The target was a muconolactone isomerase domain-containing protein from a Rhodospirillaceae bacterium.

Target sequence: MIYMIEAKIDYNLIDQEALPAILEAEWKISDELHASGRMLGIWRKANAKGVVAIWNMPDHDAVSDQIRAMPLYPYFSEVAVTPLVAHPRFPQYCEPPQDAD

Starting minibinder sequence: GKKMKTLIIELPTKTEKLRKKLLREYKKAIKILKKAKPELGKNIKAKSKVEFKGEKTIIYLEVPEEYIDDAQDVRAMILEIYLRVKKQ

The two are predicted to dock like this:
Amino acid sequence: MIYMIEAKIDYNLIDQEALPAILEAEWKISDELHASGRMLGIWRKANAKGVVAIWNMPDHDAVSDQIRAMPLYPYFSEVAVTPLVAHPRFPQYCEPPQDAD
Amino acid sequence: GKKMKTLIIELPTKTEKLRKKLLREYKKAIKILKKAKPELGKNIKAKSKVEFKGEKTIIYLEVPEEYIDDAQDVRAMILEIYLRVKKQ
């Protein structure tokens, strides 16, 4: 099941000396999510106001558990989870990318 | 007139390669920011200075006080860019 995850981080809550290590831990988990097919994409908003990710999770509980497990979770000021379905006209654009063809 | 605030980020840039990548990539991100949100882009000034023969890069973000929270997000984005290019 596909979910759009929108998160804002309150960087004022994070010690600047600790932030690099927290980000590296966050990115390691994001790499693992992508490698397992549980994260299909992640974007930083161009206005710098947080991230948008597309997750592929079995259910809402799995999404909630993963959000709580993220190293940045204590510093999220906003989190929105929106279940998505493929657009009825363009389902072929909503599949995970596959090699060629 | 307006009350201006400056956020500072000091970044070790131990090699010329890292320094050049950082300067290129953060300026690219600021360009995109200015296109995506022109009001923030008009009010944020980003400058950089290189010290100790390139071993330290200092980036200054100057904004009116009402944009300070936005500037903190931009500073975090610059740190994220630095950490990415450092790994490359």

All structures and binding outcomes described here came from computation, and none was measured.

The first design changed Ile68 to Lys in the binder's third helix, and it ranked higher than the starting sequence. Neither side chain made steady contact with the target. Elsewhere, binder Ala36 gained packing against target Asn47, while binder Glu80 lost its hydrogen bond to target Tyr11. Lysine may suit a water-facing position better than isoleucine, but the contacts gave no clear reason for the gain. This design became the parent sequence.

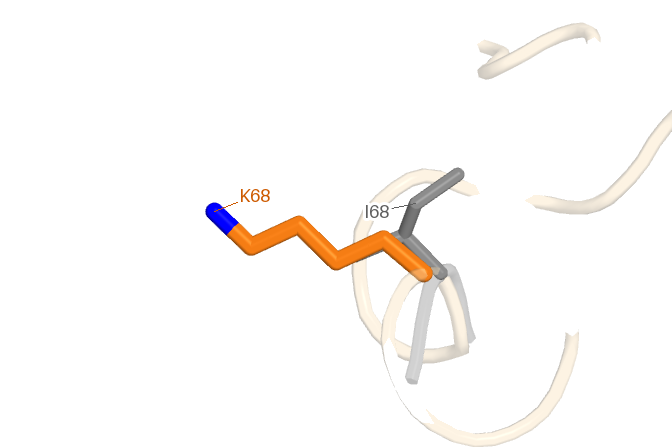
Binder Ile68 to Lys, with no target residue near enough to draw; close-ups show the old side chain in gray, the new one in orange and target residues in blue. Dashes in these pictures mark polar contacts in a single prediction; the discussion ignores those that don't recur across predictions.

Changing Met77 to Glu, also in the third helix, was predicted to destabilize the complex severely. The methionine had rested against target Arg44, and with glutamate the binder could not be placed reliably. An acid beside an arginine looks attractive, but this spot may have needed a nonpolar side chain against the arginine's hydrocarbon stem. The parent sequence was kept.

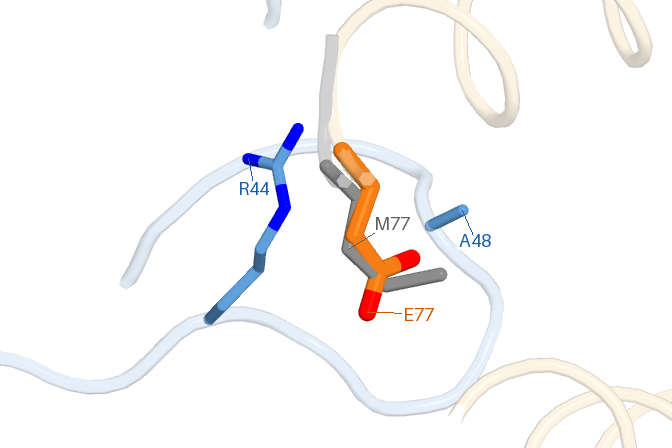
Binder Met77 to Glu, with target Arg44 and Ala48.

A design combining Ile8 to Leu in the first strand with Asp73 to Ile in the third helix ranked far lower and was dropped. Binder Ile8 had no lasting target contact, whereas Asp73 had packed against target Tyr11, Ala48 and Lys49 and formed a salt bridge with that lysine. No dependable binding mode emerged. Isoleucine cannot form a salt bridge, which made position 73 the likelier cause, though the strand change was not tested alone.

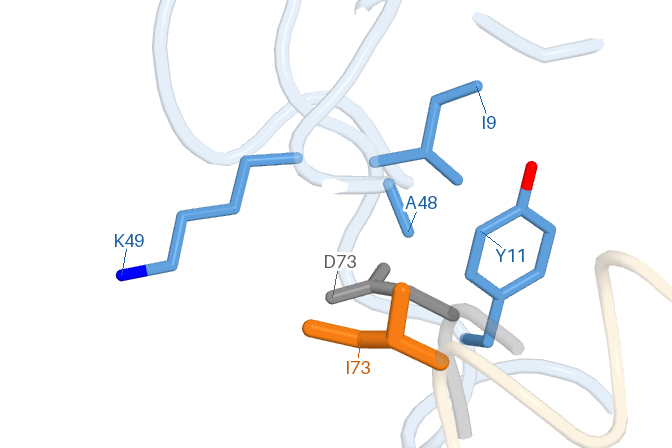
Binder Asp73 to Ile, with target Ile9, Tyr11, Ala48 and Lys49.

Lys37 to Phe, in the loop after the first helix, and Leu83 to Met, in the third helix, were together predicted to be advantageous. The lysine had touched target Asn47, and phenylalanine covered Ala46 as well. Leu83 had packed on target Pro20 and Trp27, and the longer, more flexible methionine also reached Leu23 and Glu24. Binder Leu40 replaced Ala36 against that target loop, and binder Glu80 regained its hydrogen bond to target Tyr11. Broader nonpolar contact at either site may have helped, and both substitutions entered the parent sequence.

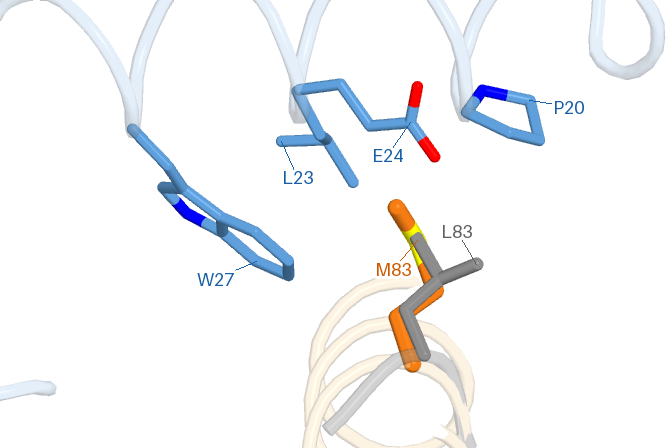
Binder Leu83 to Met, with target Pro20, Leu23, Glu24 and Trp27.

Ala29 to Leu, in the first helix, was predicted to be highly damaging. The alanine had made no steady contact with the target, yet the variant had no reliable bound arrangement. Interface contacts did not explain this, although a larger side chain might have crowded the binder's own fold. Alanine stayed.

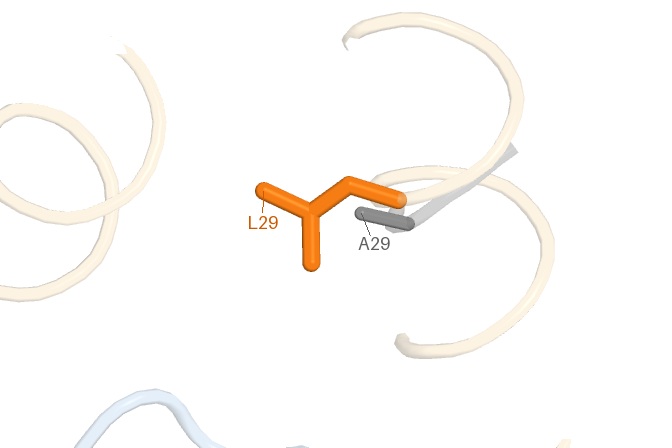
Binder Ala29 to Leu, with no target residue close enough to show.

With Asp73 to Glu as its only substitution, the next design ranked far below the parent sequence. The glutamate preserved the packing on target Ala48 and Lys49 and the salt bridge to Lys49, and it added contact with Tyr11. Nothing in those contacts accounted for the drop. The extra methylene may have fitted poorly despite the unchanged charge, and aspartate was retained.

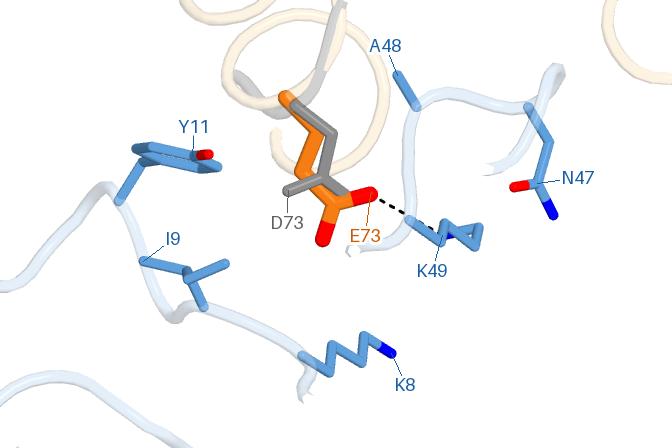
Binder Asp73 to Glu, with target residues including Tyr11, Ala48 and Lys49.

Two substitutions in the third helix, Gln72 to Gly and Leu79 to Thr, were jointly predicted to stabilize the complex. Gln72 had only grazed target Tyr11, Asn12 and Gln16, and glycine remained in faint contact with the first two. Leu79 had packed against target Leu19, Pro20 and Leu23, of which threonine kept only Leu19. Binder Asp69 now hydrogen-bonded to target Asn12 through its backbone, and binder Asp73 came near the like-charged target Asp10. These contacts did not readily explain the gain, though smaller side chains may have let the helix seat differently. Both were carried forward.

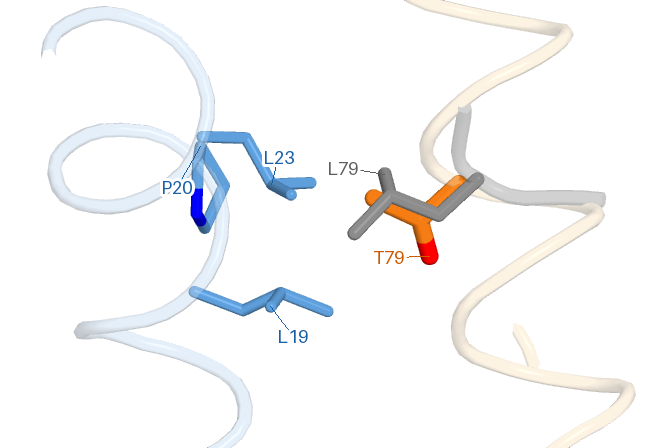
Binder Leu79 to Thr, with target Leu19, Pro20 and Leu23.

Gly72 to Arg, Asp73 to Glu, Glu80 to Tyr and Met83 to Ile, all in the third helix, gave a design that ranked much lower. It had no trustworthy placement on the target. Arginine added bulk beside target Tyr11 and Asn12, and tyrosine removed the charge of Glu80, which had paired with target Arg44 while packing on Leu23 and Trp27. Isoleucine put a branched side chain where methionine had spread across the target helix. Asp73 to Glu had already fared badly alone, so the cost of the others was unclear. None was kept.

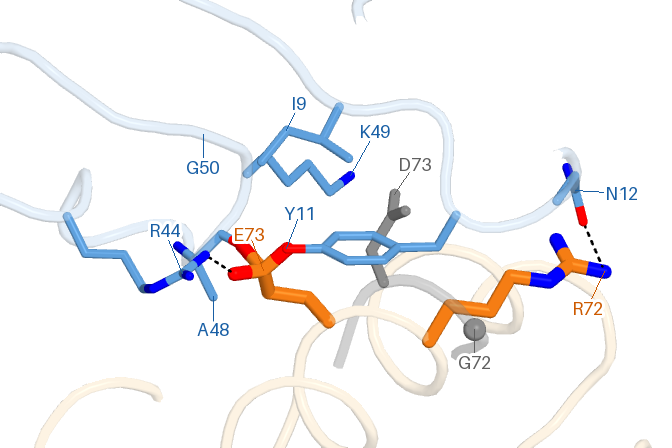
Binder Asp73 to Glu and Gly72 to Arg, with target residues including Tyr11, Asn12, Arg44 and Lys49.

The next design carried Tyr67 to Phe in the loop before the third helix, plus Gly72 to Glu, Ala76 to Val and Met77 to Gln within that helix. The set was predicted to destabilize the complex greatly, and no reliable binding mode was found. Binder Tyr67 had no steady target contact and Gly72 very little, but Ala76 had sat against target Tyr11, and Met77 against Arg44 and Ala48. Valine is less favorable in a helix, and glutamine, like glutamate earlier, made position 77 polar. Either could have contributed, and the parent sequence stood.

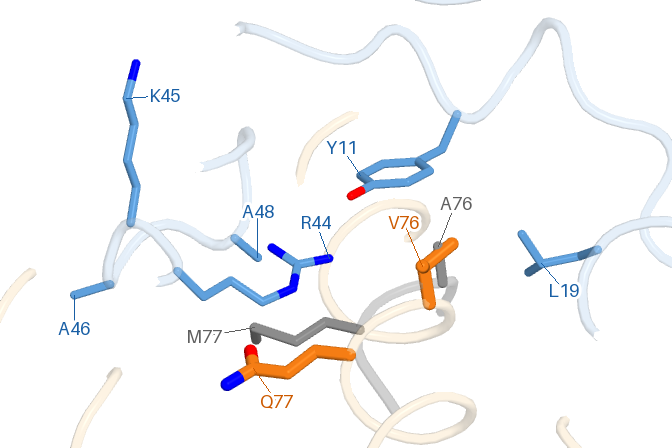
Binder Ala76 to Val and Met77 to Gln, with target residues including Tyr11, Arg44 and Ala48.

Asp73 to Glu was then made alone in the parent sequence that now held Gly72 and Thr79, and it was predicted to be strongly damaging. The aspartate had hydrogen-bonded to the backbone of target Tyr11, packed on Tyr11 and Ala48, and paired with Lys49. Glutamate bonded to the backbone of target Gly50 instead and touched Tyr11 and Lys49, without the salt bridge or the Ala48 contact. Since it had also ranked poorly with the salt bridge intact, side-chain length seemed the better explanation. Aspartate remained.

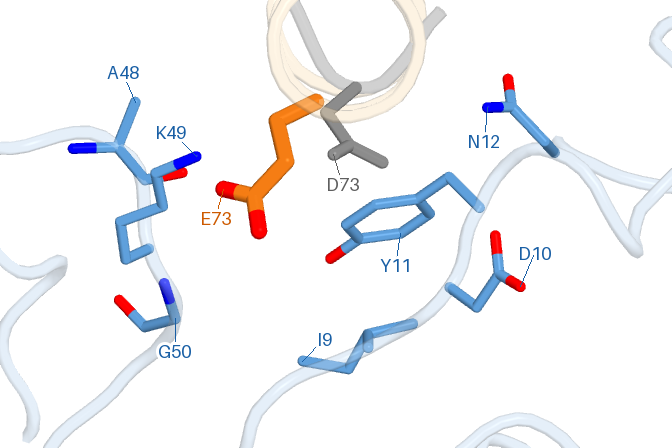
Binder Asp73 to Glu, with target residues including Asp10, Tyr11, Ala48, Lys49 and Gly50.

Pairing Phe37 to Trp with Met83 to Ile produced a lower-ranking design. The larger ring in the binder loop shifted from target Ala46 and Asn47 to Asn47 and Lys49, and binder Leu40 lost its contact with Asn47. Isoleucine touched the same target residues as methionine: Pro20, Leu23, Glu24 and Trp27. A poorer fit of the ring or of the stiffer, branched chain was plausible, but the two were not separated. Both were discarded.

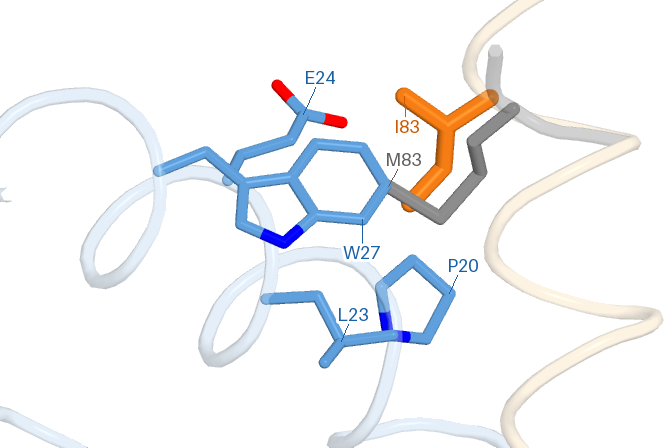
Binder Met83 to Ile, with target Pro20, Leu23, Glu24 and Trp27.

Leu7 to Ile and Glu10 to Lys in the first strand, Ile44 to Leu in the second helix and Asp70 to Glu in the third helix together ranked higher. Of these, only position 70 steadily touched the target, where glutamate kept the salt bridge to Lys49 and also reached Ala48. Binder Ala36 returned to target Ala46 and Asn47 as Leu40 withdrew, and Phe37 moved from target Ala46 to Lys49. The longer acid may have fitted this target loop better, although the other changes could have acted through the binder's fold. All four joined the parent sequence.

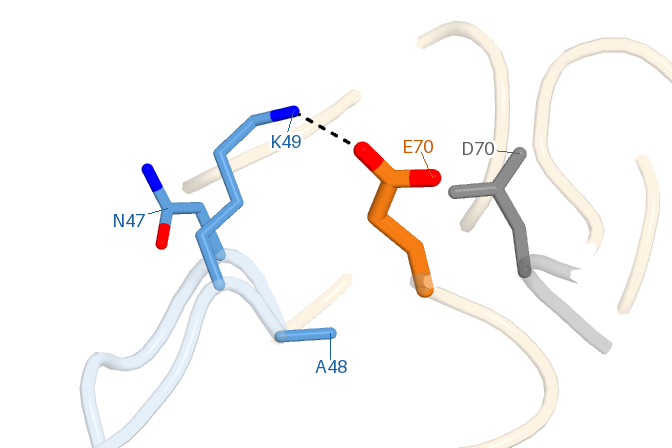
Binder Asp70 to Glu, with target Asn47, Ala48 and Lys49.

In the third helix, Asp73 to Glu, Glu80 to Gly, Met83 to Lys and Arg84 to Trp were collectively predicted to be very damaging. Asp73 had by now paired with target Arg44, and glutamate kept that salt bridge. Glycine gave up the one Glu80 had made to Arg44, along with most of its contact with target Leu23 and Trp27. Lys83 paired with target Glu24 but left Leu23, and Trp84 found no steady partner where arginine had brushed target Trp27. Lost nonpolar packing may have added to the known cost of Glu73, and the design was set aside.

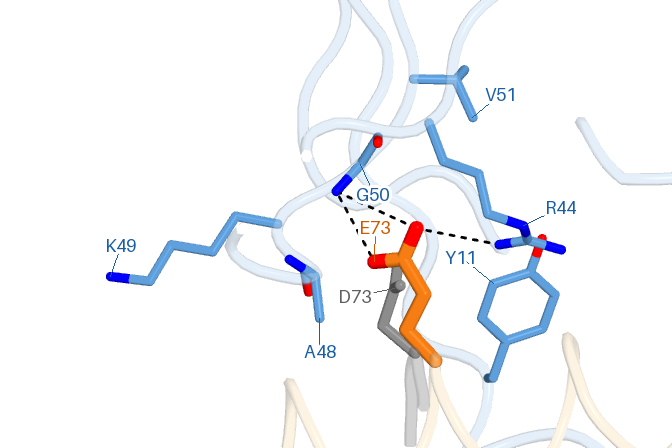
Binder Asp73 to Glu, with target residues including Tyr11, Arg44, Ala48 and Gly50.

Phe37 to Asn with Ala76 to Met was predicted to be tolerated, ranking about level with the parent sequence. Asparagine gave up the ring's contact with target Lys49, but stayed against Asn47 and hydrogen-bonded to its backbone. Methionine reached target Ile9 and Leu19, where alanine had touched Tyr11. Each change may have been neutral, or their effects may have cancelled. The parent sequence was unchanged.

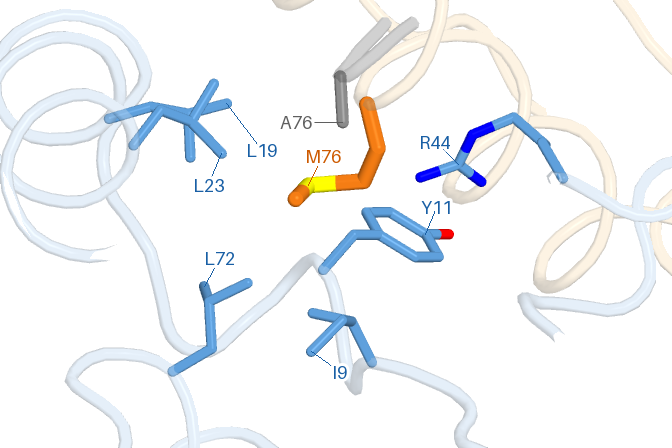
Binder Ala76 to Met, with target residues including Ile9, Tyr11 and Leu19.

A design with Ala76 to Pro and Glu80 to Asn ranked far lower and could not be positioned reliably on the target. Proline lacks the backbone hydrogen that a helix needs, so it probably distorted the third helix where alanine had met target Tyr11. Asparagine could not replace the salt bridge from Glu80 to target Arg44, and it had less reach toward Leu23 and Trp27. Either might have sufficed, and neither was adopted.

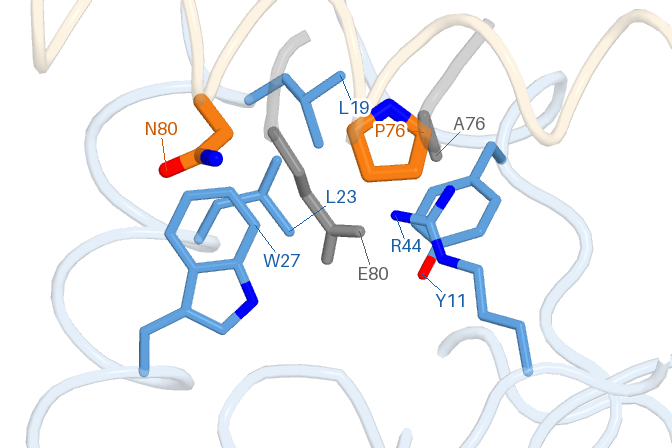
Binder Ala76 to Pro and Glu80 to Asn, with target Tyr11, Leu19, Leu23, Trp27 and Arg44.

Leu33 to Val, in the first helix, was predicted to destabilize the complex. Leucine had packed against target Asn47, whereas the shorter valine only skimmed Ala46. Binder Ala36 also lost its contacts with those two residues, and binder Phe37 left target Lys49. Leucine's reach appeared to help hold this part of the binder against the target loop, and it was kept.

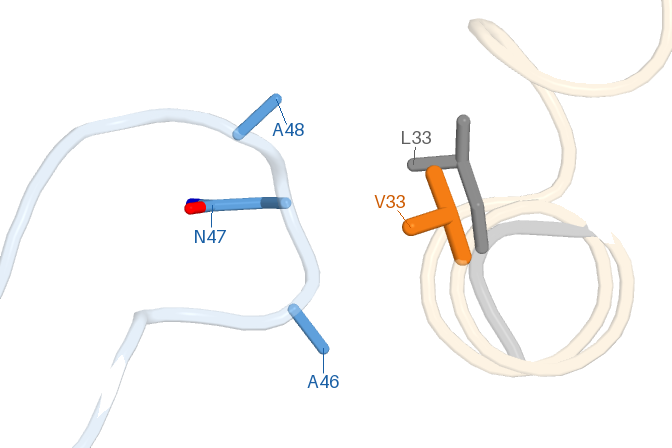
Binder Leu33 to Val, with target Ala46, Asn47 and Ala48.

Lys45 to Glu, a charge reversal in the second helix, ranked much lower. Neither residue had steady contact with the target, and the loss of packing between binder Leu33 and target Asn47 hardly explained so large a fall. Altered charge interactions within the binder were one possibility. Lysine stayed.

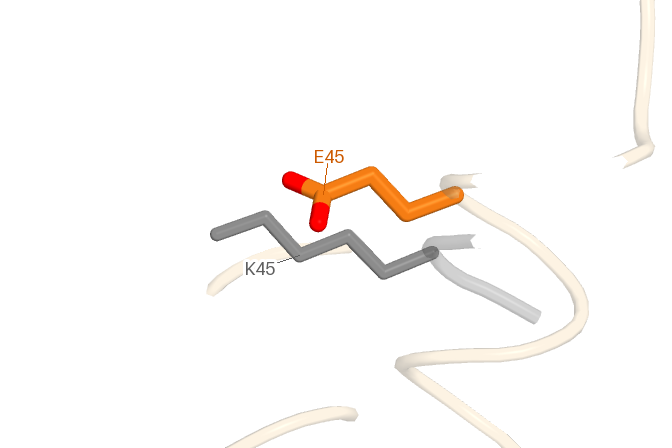
Binder Lys45 to Glu, with no target residue within drawing range.

Glu55 to Asp, in a binder loop, was predicted to be damaging and was not kept. Neither acid made lasting contact with the target, although binder Phe37 lost its packing on target Lys49. The contacts offered no direct explanation.

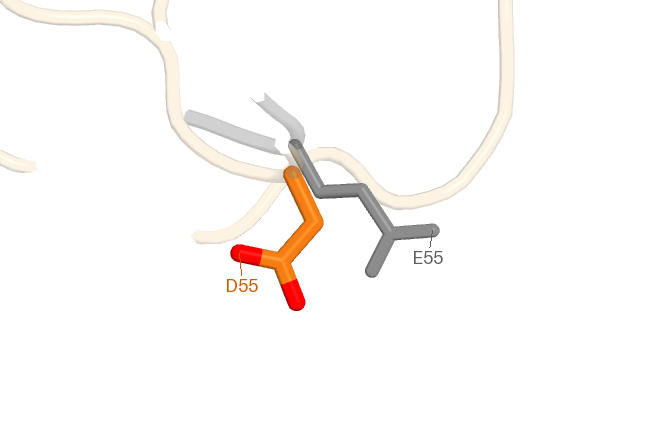
Binder Glu55 to Asp, with no target residue near enough to appear.

The best design overall was the parent sequence that carried Ile7, Lys10, Phe37, Leu44, Lys68, Glu70, Gly72, Thr79 and Met83. It ranked far higher than the starting sequence, and its interface was predicted with confidence.

Final sequence: GKKMKTIIIKLPTKTEKLRKKLLREYKKAIKILKKAFPELGKNLKAKSKVEFKGEKTIIYLEVPEEYKDEAGDVRAMITEIYMRVKKQ

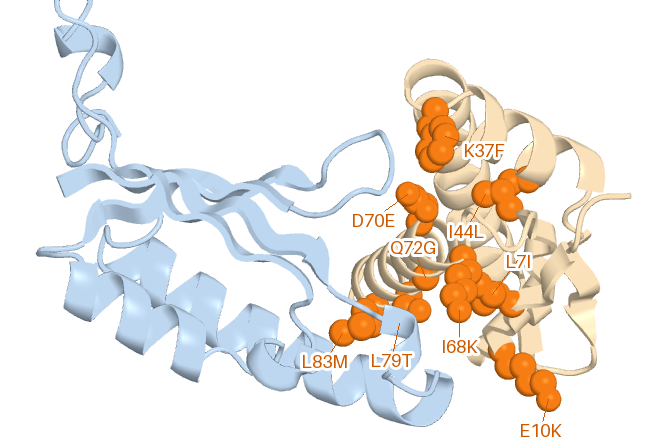
The whole final complex, with the target in pale blue, the binder in pale orange and the side chains that differ from the start as orange spheres.

Against this target, the predictions favored a binder whose third helix supplied acids to the target's Arg44 and Lys49. Binder Glu70 paired with Lys49, while Asp73 and Glu80 paired with Arg44. Position 73 needed the short aspartate, as every design with glutamate or isoleucine there ranked far lower. Glu80 also packed on target Leu23 and Trp27, and designs replacing it did badly, though always with other substitutions present.

The favored nonpolar contacts were Met77 against target Arg44 and Met83 across target Pro20, Leu23, Glu24 and Trp27. Small residues were retained at binder positions 72, 76 and 79, with Ala76 on target Tyr11 and Thr79 both hydrogen-bonding to target Gln16 and packing on Leu19, Pro20 and Leu23. Methionine at 76 was tolerated in one pairing. Binder Lys68 and Arg75 added hydrogen bonds along the target's Tyr11 to Gln16 stretch, and binder Lys87 paired with target Glu24. At a second patch, binder Leu33, Ala36 and Phe37 covered the target loop around Asn47, where leucine's length seemed to matter and an aromatic ring at 37 did not appear essential.

The predictions argued against lengthening Asp73, making position 77 acidic or shortening Leu33, and probably against proline in the contact helix. They also favored keeping binder Ala29, Lys45 and Glu55, where substitutions were costly even without direct contact with the target.